# Side-chain changes in a minibinder against Kinase inhibitor

Target, Kinase inhibitor: MEKMRLTSPAFQDNGRIPARYTCDGDNMNPELRFENVPAGTKSLALVMEDPDAPNGLWVHWILWNIGPRVTTLVEQAEPREVVIGKNSWGHNQYGGPCPPSGSHRYIFRLYALDTTLDLAGTASKGQLDVAMQDHILAEASLTGLYGGG

Starting minibinder: MAKEKKYAILRKKVGDEYYYFKLELDENGKASYIMPVSEKAIKRFYGNPKILSLEEVSEYLTPEQLKIFSNDDLARIYYN

Backbone model:
Amino acid sequence: MEKMRLTSPAFQDNGRIPARYTCDGDNMNPELRFENVPAGTKSLALVMEDPDAPNGLWVHWILWNIGPRVTTLVEQAEPREVVIGKNSWGHNQYGGPCPPSGSHRYIFRLYALDTTLDLAGTASKGQLDVAMQDHILAEASLTGLYGGG
Amino acid sequence: MAKEKKYAILRKKVGDEYYYFKLELDENGKASYIMPVSEKAIKRFYGNPKILSLEEVSEYLTPEQLKIFSNDDLARIYYN
Repeated sequence: MEKMRLTSPAFQDNGRIPARYTCDGDNMNPELRFENVPAGTKSLALVMEDPDAPNGLWVHWILWNIGPRVTTLVEQAEPREVVIGKNSWGHNQYGGPCPPSGSHRYIFRLYALDTTLDLAGTASKGQLDVAMQDHILAEASLTGLYGGG
Repeated sequence: MAKEKKYAILRKKVGDEYYYFKLELDENGKASYIMPVSEKAIKRFYGNPKILSLEEVSEYLTPEQLKIFSNDDLARIYYN
């Protein structure tokens, strides 16, 4: 019995995110791989956030209604039939690490849900959290580090 | 069907430091997307981009955006 996992071929958990996926490079999402998604999953949600941001949590990327059989988000993904919500810059897109100083943690969180969500792409991270309540079958995380360097 | 987007680079001086932002421009020449970019990325990936001051990009910005980037503290918050 294997737990749900979130990995990337681009970096290891607690490893450095390559500059390609940051404001120092091409500013595109890295490839992400989903493993051992539970039976009964109806959709997946993914959130990338910086808990070390000076003024509080900064959301870099937020997606929901990812199909339950999706196993990979490729680099520079433009997934169909997925809702891409607004990041903390106010854009419905990935925004890469761009820490002002020091090394920050950038945490990718994957949620397996027993339902799809009826949320417009204007919904906030807080509204996503409320909508996921009591629907989460599993979650996984992958942490990358960037900055200080 | 995919269109190449035009862009401009805003360089904003705050004290003795420079902060850079990529502005993607829509069909009307207005900024539809504004994100931080490092000087390093500009030198490597954008070639010889047209780098503009706040005054020079003001025609591309809404009044609300202009207010944000006229404020040194608010512009800095965008680096995360």

All structures and binding outcomes here are computed predictions, so measurements could tell a different story.

Step 1. Ile replaces Tyr in the starting binder, our first reference: keep or toss Tyr33Ile? Prediction: keep; modelled binding improves. On binder strand 3, Tyr33 rests against target His91 and Gln93, while isoleucine retains His91 in this model. The gain comes without a new contact, suggesting that a compact, branched side chain fits this surface better. This variant becomes the reference.

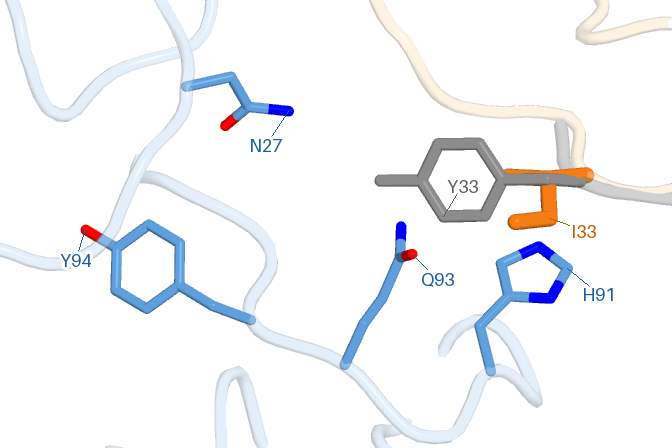
Tyr33Ile, with the old side chain in gray, the new in orange, and target Asn27, His91, Gln93 and Tyr94 in blue. Only one of the repeated predictions is pictured each time, with dashes for its possible hydrogen bonds; only those that persist from model to model count as bonds in the text.

Step 2. If the reference acquires Phe45Tyr, which way does binding move? Prediction: probably nowhere. Phe45, on binder helix 1, lies against target Gly25 and Asp26, and tyrosine touches only Gly25. The added hydroxyl finds no hydrogen-bond partner on the target, which may be why it brings nothing. Phe45 stays.

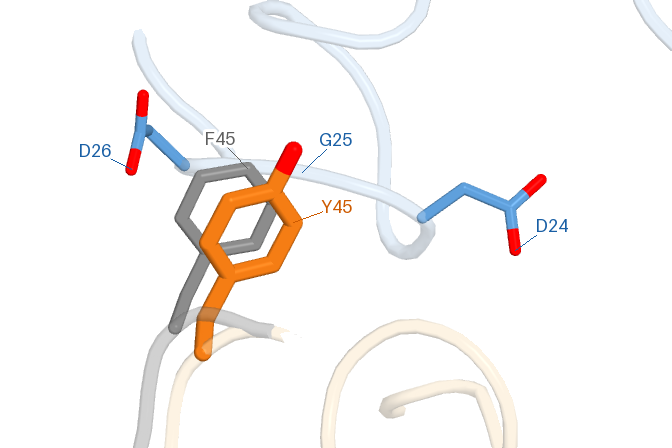
Phe45Tyr beside target Asp24, Gly25 and Asp26.

Step 3. Does Met35Ser+Pro36Tyr make this a weaker binder? Prediction: yes, far weaker. On strand 3 of the reference, Met35 meets target Trp89 and His91, and Pro36 meets target Trp89 and Cys98. The variant cannot be placed reliably on the target. Serine may strip away nonpolar surface and tyrosine may crowd the site, but their effects cannot be separated here. Both are dropped.

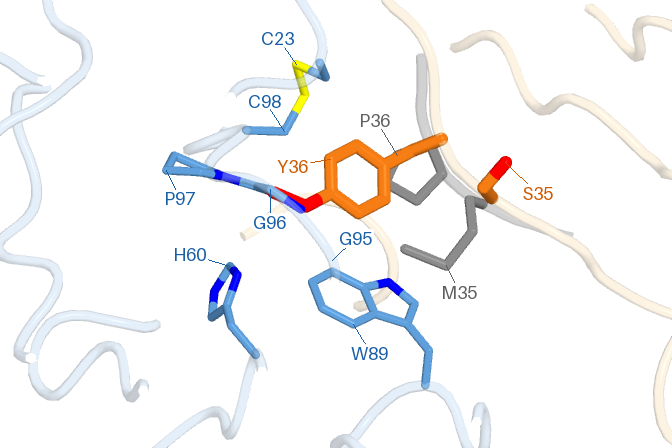
Met35Ser+Pro36Tyr with target residues including Cys23, His60, Trp89, Gly95 and Cys98.

Step 4. Ile77Lys: keep or toss, as far as binding goes? Prediction: keep; computed binding strengthens. Ile77, on binder helix 4, leans on target Trp58, whereas lysine lies against Asn55 in a target loop. A long, flexible side chain with a charged tip plausibly suits that polar neighbour. Lys77 joins Ile33 in the reference.

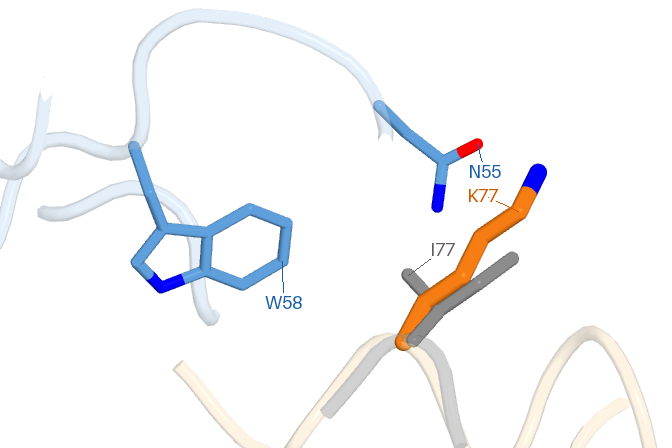
Ile77Lys with target Asn55 and Trp58.

Step 5. Suppose the reference takes on Ser32Ala: where does binding go? Prediction: it most likely stays flat. Serine and alanine alike only graze target His91 from binder strand 3, so the hydroxyl appears to contribute little to the interface. The reference keeps Ser32.

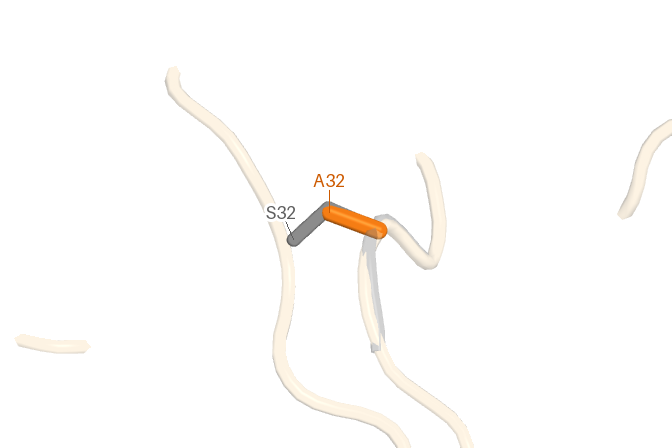
Ser32Ala, with no target residue near enough to be drawn.

Step 6. Might Asn80Gln weaken the hold on the target? Prediction: not weaker, just about equivalent. The binder's last residue still touches target Trp58 and keeps its backbone hydrogen bonds to target Cys98 and Tyr106. Its bond to target His60 disappears, as does the contact between binder Lys77 and target Asn55. A residue that bonds through its backbone can presumably tolerate a longer side chain. Asn80 is retained.

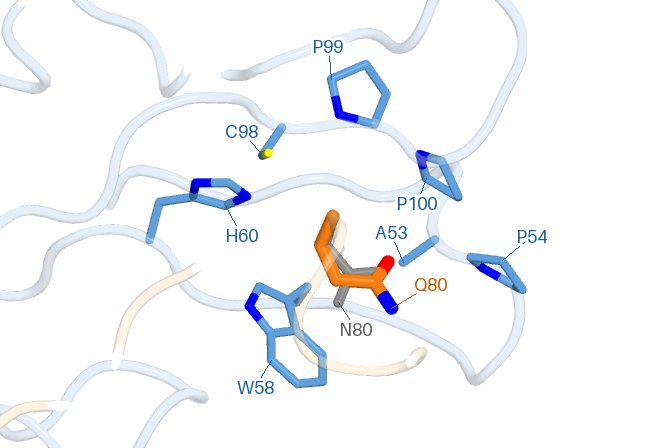
Asn80Gln among target residues including Trp58, His60, Cys98 and Pro100.

Step 7. Ile33Tyr+Ile34Val: keep the pair or toss it? Prediction: toss; modelled binding worsens greatly. On binder strand 3, Tyr33 touches target His91 and Gln93, as Ile33 does in the current reference model, and adds a hydrogen bond to target Asn27. Val34 preserves the backbone bond that Ile34 makes to His91. These contacts do not explain the loss, and this step alone cannot assign it to either change.

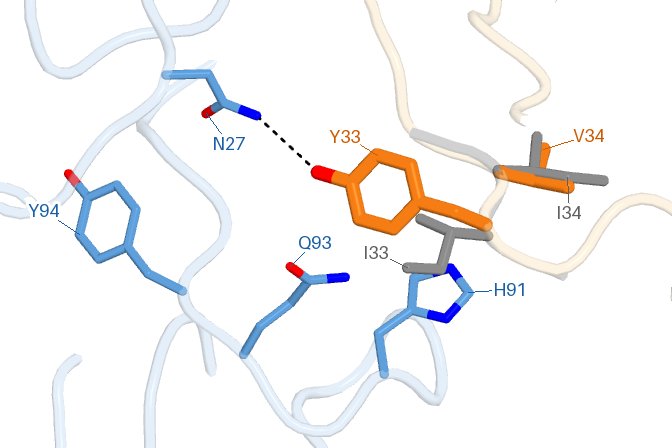
Ile33Tyr+Ile34Val near target Asn27, His91, Gln93 and Tyr94.

Step 8. With Ala41Tyr added to the reference, which direction does binding take? Prediction: steeply downward, most likely. Ala41, on binder helix 1, sits against target Asp24, and tyrosine reaches no further partner. The helix probably approaches the target loop closely enough to suit a methyl group better than an aromatic ring. Ala41 stays.

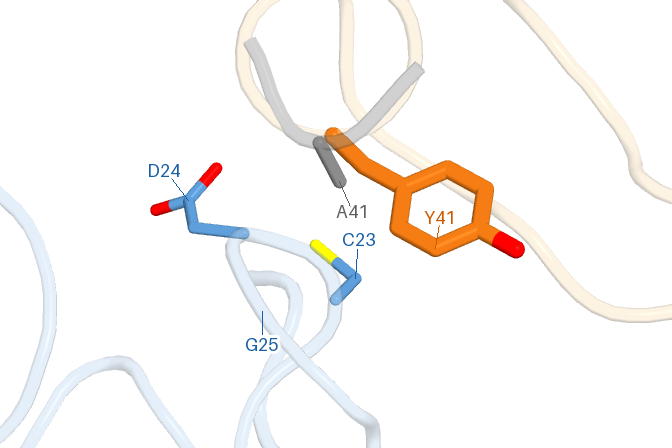
Ala41Tyr beside target Cys23, Asp24 and Gly25.

Step 9. Is the binder weaker with Ile33Tyr alone? Prediction: yes, much weaker. Both side chains lie against target His91 and Gln93, so the difference may come from shape, since the partners are the same. The result agrees with step 1 and shows that a loss like that of step 7 can occur without Ile34Val. Ile33 remains.

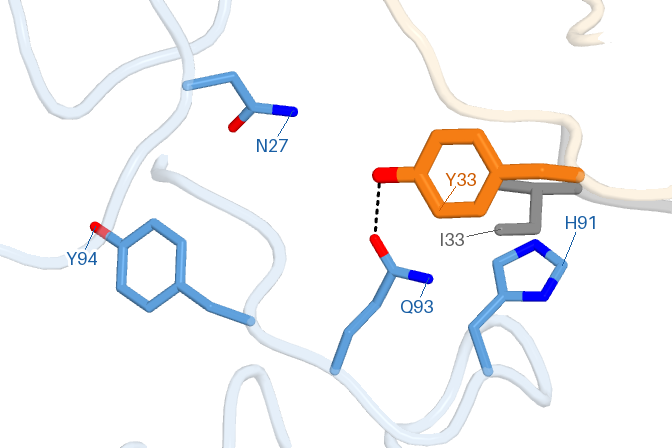
Ile33Tyr with target Asn27, His91, Gln93 and Tyr94.

Step 10. Should Ile33Tyr+Ser70Gly be kept or tossed? Prediction: tossed; computed binding worsens. Binder Tyr33 keeps the contacts with target His91 and Gln93 and hydrogen-bonds to target Asn27, again without a net benefit. Position 70, on binder helix 3, has no lasting contact with the target as serine or glycine. Step 9 makes tyrosine the likely cause, though the contacts leave the milder loss here unexplained.

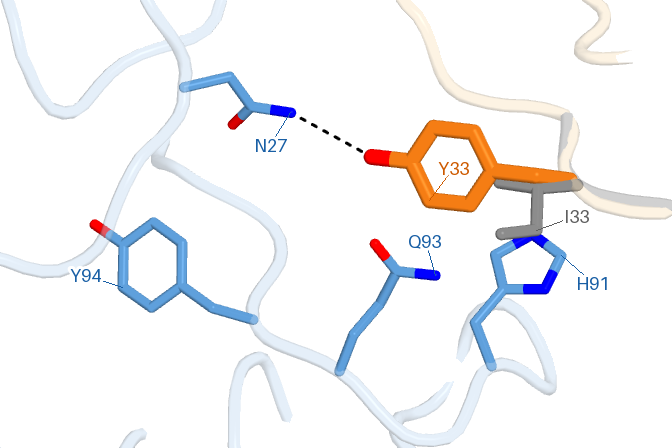
The Ile33Tyr change of this pair, near target Asn27, His91, Gln93 and Tyr94.

Step 11. Imagine Val37Phe in the reference: how does binding shift? Prediction: downward, in all likelihood. Val37, in the binder loop after strand 3, only brushes target Cys23, while phenylalanine reaches target Asn27. Accommodating the ring may disturb neighbouring binder residues Pro36 and Ser38, costing more than the new contact returns. Val37 is kept.

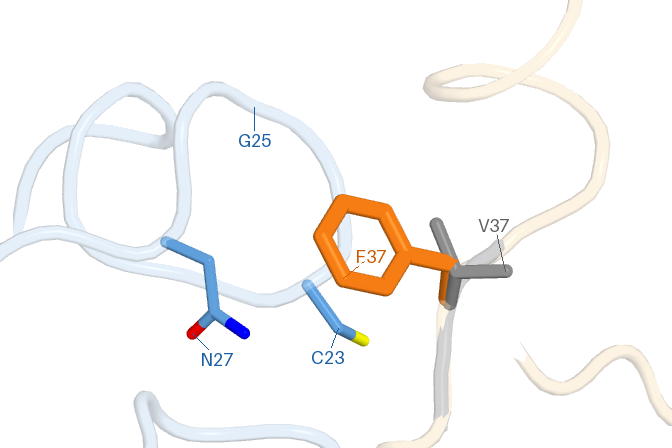
Val37Phe with target Cys23, Gly25 and Asn27.

Step 12. Would Ile33Leu leave the binder weaker? Prediction: yes, weaker. Leucine holds on to target His91 but loses Gln93. The two side chains are equal in size and both nonpolar, which points to geometry: isoleucine branches next to the backbone, a shape that favors strands and may fit this patch more closely. The reference is unchanged.

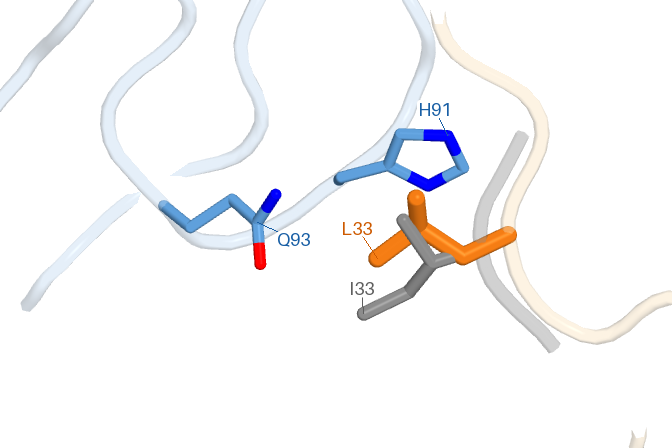
Ile33Leu against target His91 and Gln93.

Step 13. Pro36Trp: one to keep or one to toss? Prediction: toss; expected binding falls sharply. Binder Pro36 nestles against target Trp89 and Cys98, and with tryptophan the model finds no trustworthy bound arrangement. Taken with step 3, this suggests that large aromatic groups do not fit here, although losing proline's backbone rigidity could also matter.

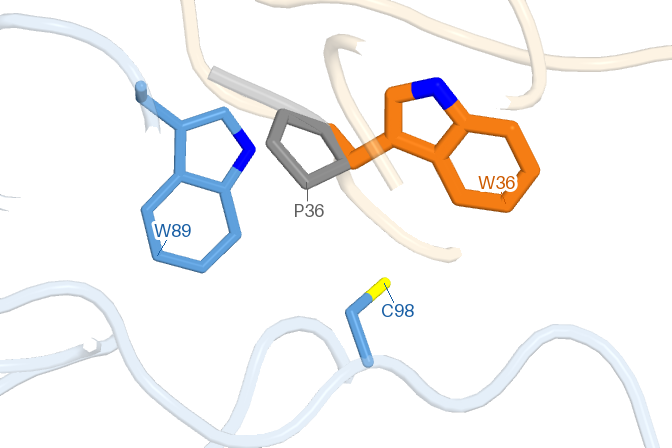
Pro36Trp laid onto the earlier design's pose, with target Trp89 and Cys98.

Step 14. If Ser38Asp enters the reference, which way does binding go? Prediction: far downward, most likely. From its binder loop, Ser38 touches target Cys23 and Asp24, hydrogen-bonds to the Cys23 backbone through both backbone and side chain, and also bonds to Asp24. The variant has no dependable placement. Aspartate removes the hydroxyl donor and brings a negative charge near Asp24, and either could disrupt this network. Ser38 stays.

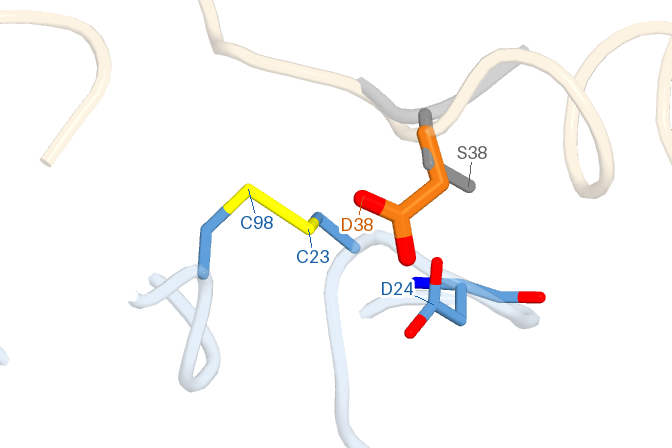
Ser38Asp laid onto the earlier design's pose, with target Cys23, Asp24 and Cys98.

Step 15. Does Phe45Ile cost the binder any strength? Prediction: no, it is roughly equivalent. Phe45 touches target Gly25 in this reference model, and isoleucine covers both Gly25 and Asp26. Alongside step 2, this implies that the helix 1 position accepts several sizeable side chains and needs no aromatic ring. Phe45 is retained.

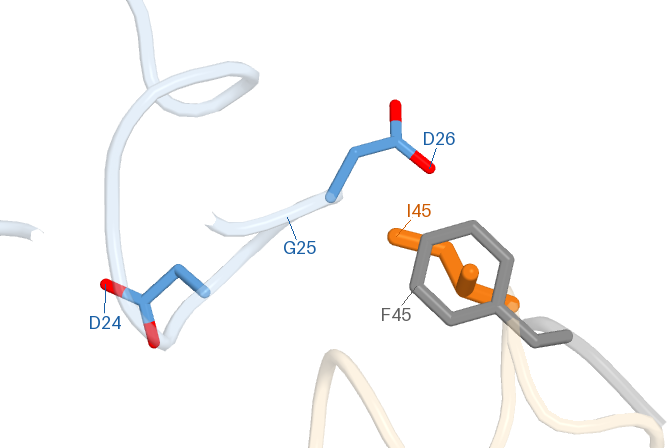
Phe45Ile beside target Asp24, Gly25 and Asp26.

Step 16. Ala41His+Arg44Ser: for binding, keep or toss? Prediction: toss; modelled binding is far poorer. On binder helix 1, His41 keeps alanine's contact with target Asp24, and also touches target Gly25 and hydrogen-bonds to its backbone. Ser44 loses arginine's hydrogen bond to the Asp24 backbone and makes no stable contact instead. Crowding at position 41 would fit step 8, but the lost arginine may share the blame.

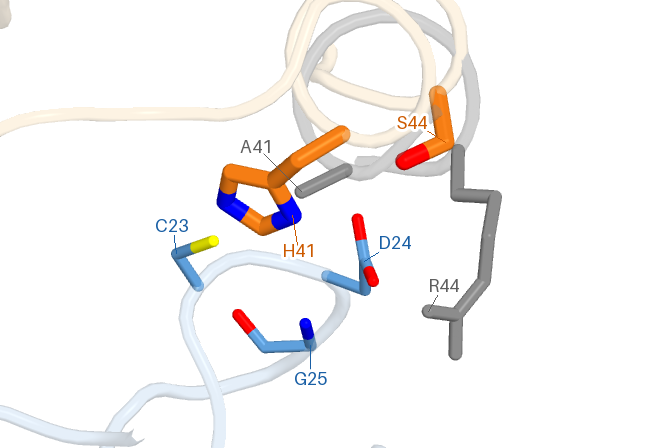
Ala41His+Arg44Ser with target Cys23, Asp24 and Gly25.

Step 17. Suppose the reference acquires Val14Ile+Tyr79Phe: where does binding move? Prediction: upward, most likely. Position 14, on binder strand 1, has no persistent target contact before or after. In the binder's terminal loop, Phe79 rests on target Cys98 and Pro100 just as tyrosine does, while binder Ser38 loses its packing against target Cys23 but keeps its hydrogen bonds. Phenylalanine may better suit its nonpolar partners, or isoleucine may firm up the binder's fold; neither is tested alone. Both are carried forward.

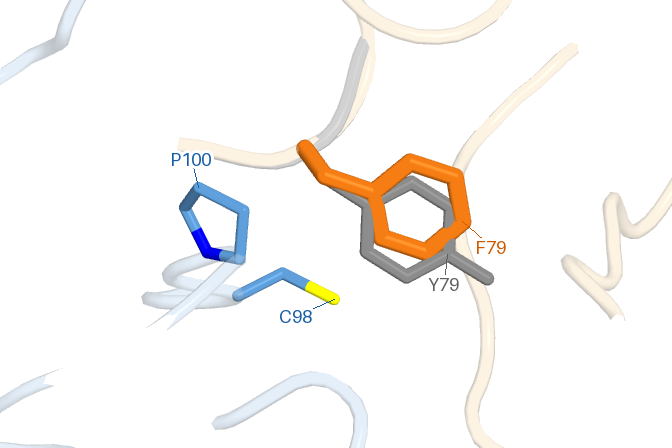
Tyr79Phe against target Cys98 and Pro100.

The best design overall carries Val14Ile+Tyr33Ile+Ile77Lys+Tyr79Phe. It is predicted to bind far better than the start, and its interface is modelled with confidence.

Final sequence: MAKEKKYAILRKKIGDEYYYFKLELDENGKASIIMPVSEKAIKRFYGNPKILSLEEVSEYLTPEQLKIFSNDDLARKYFN

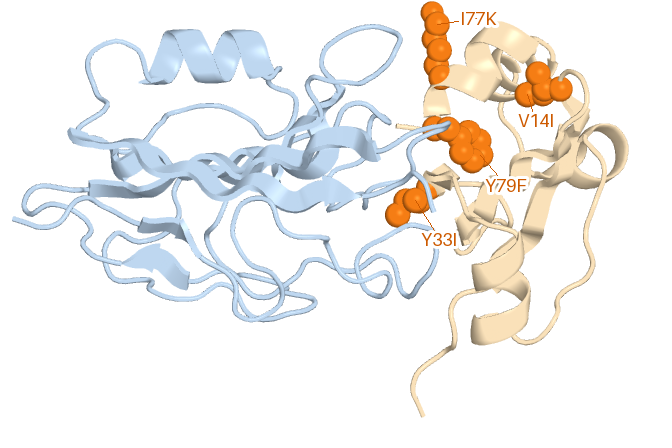
The whole final complex, with the target in pale blue, the binder in pale orange, and side chains that differ from the start as orange spheres.

Against this target, the predictions favor a binder whose strand 3 lies along target Trp89, His91 and Gln93. Binder position 33 does better with isoleucine than with leucine or tyrosine, Ile34 supplies a backbone hydrogen bond, and Met35 and the compact Pro36 provide nonpolar cover for Trp89. Facing target Cys23 and Asp24, the models prefer small binder residues: a hydrogen-bonding serine at 38 and alanine at 41.

Near the binder's end, they favor lysine at 77 beside target Asn55 and, at least together with Ile14, phenylalanine at 79 against target Cys98 and Pro100. Binder Tyr78 bonds through its backbone to target Trp89, and Asn80 does so to target Cys98 and Tyr106. Binder positions 32, 45 and 80 tolerate the substitutions tried without gaining from them.

The predictions argue against bulky rings at binder positions 33, 36, 37 and 41, and against aspartate at 38. Several variants gain a contact or hydrogen bond yet lose predicted binding, so fitting the available space appears to matter more here than reaching another partner.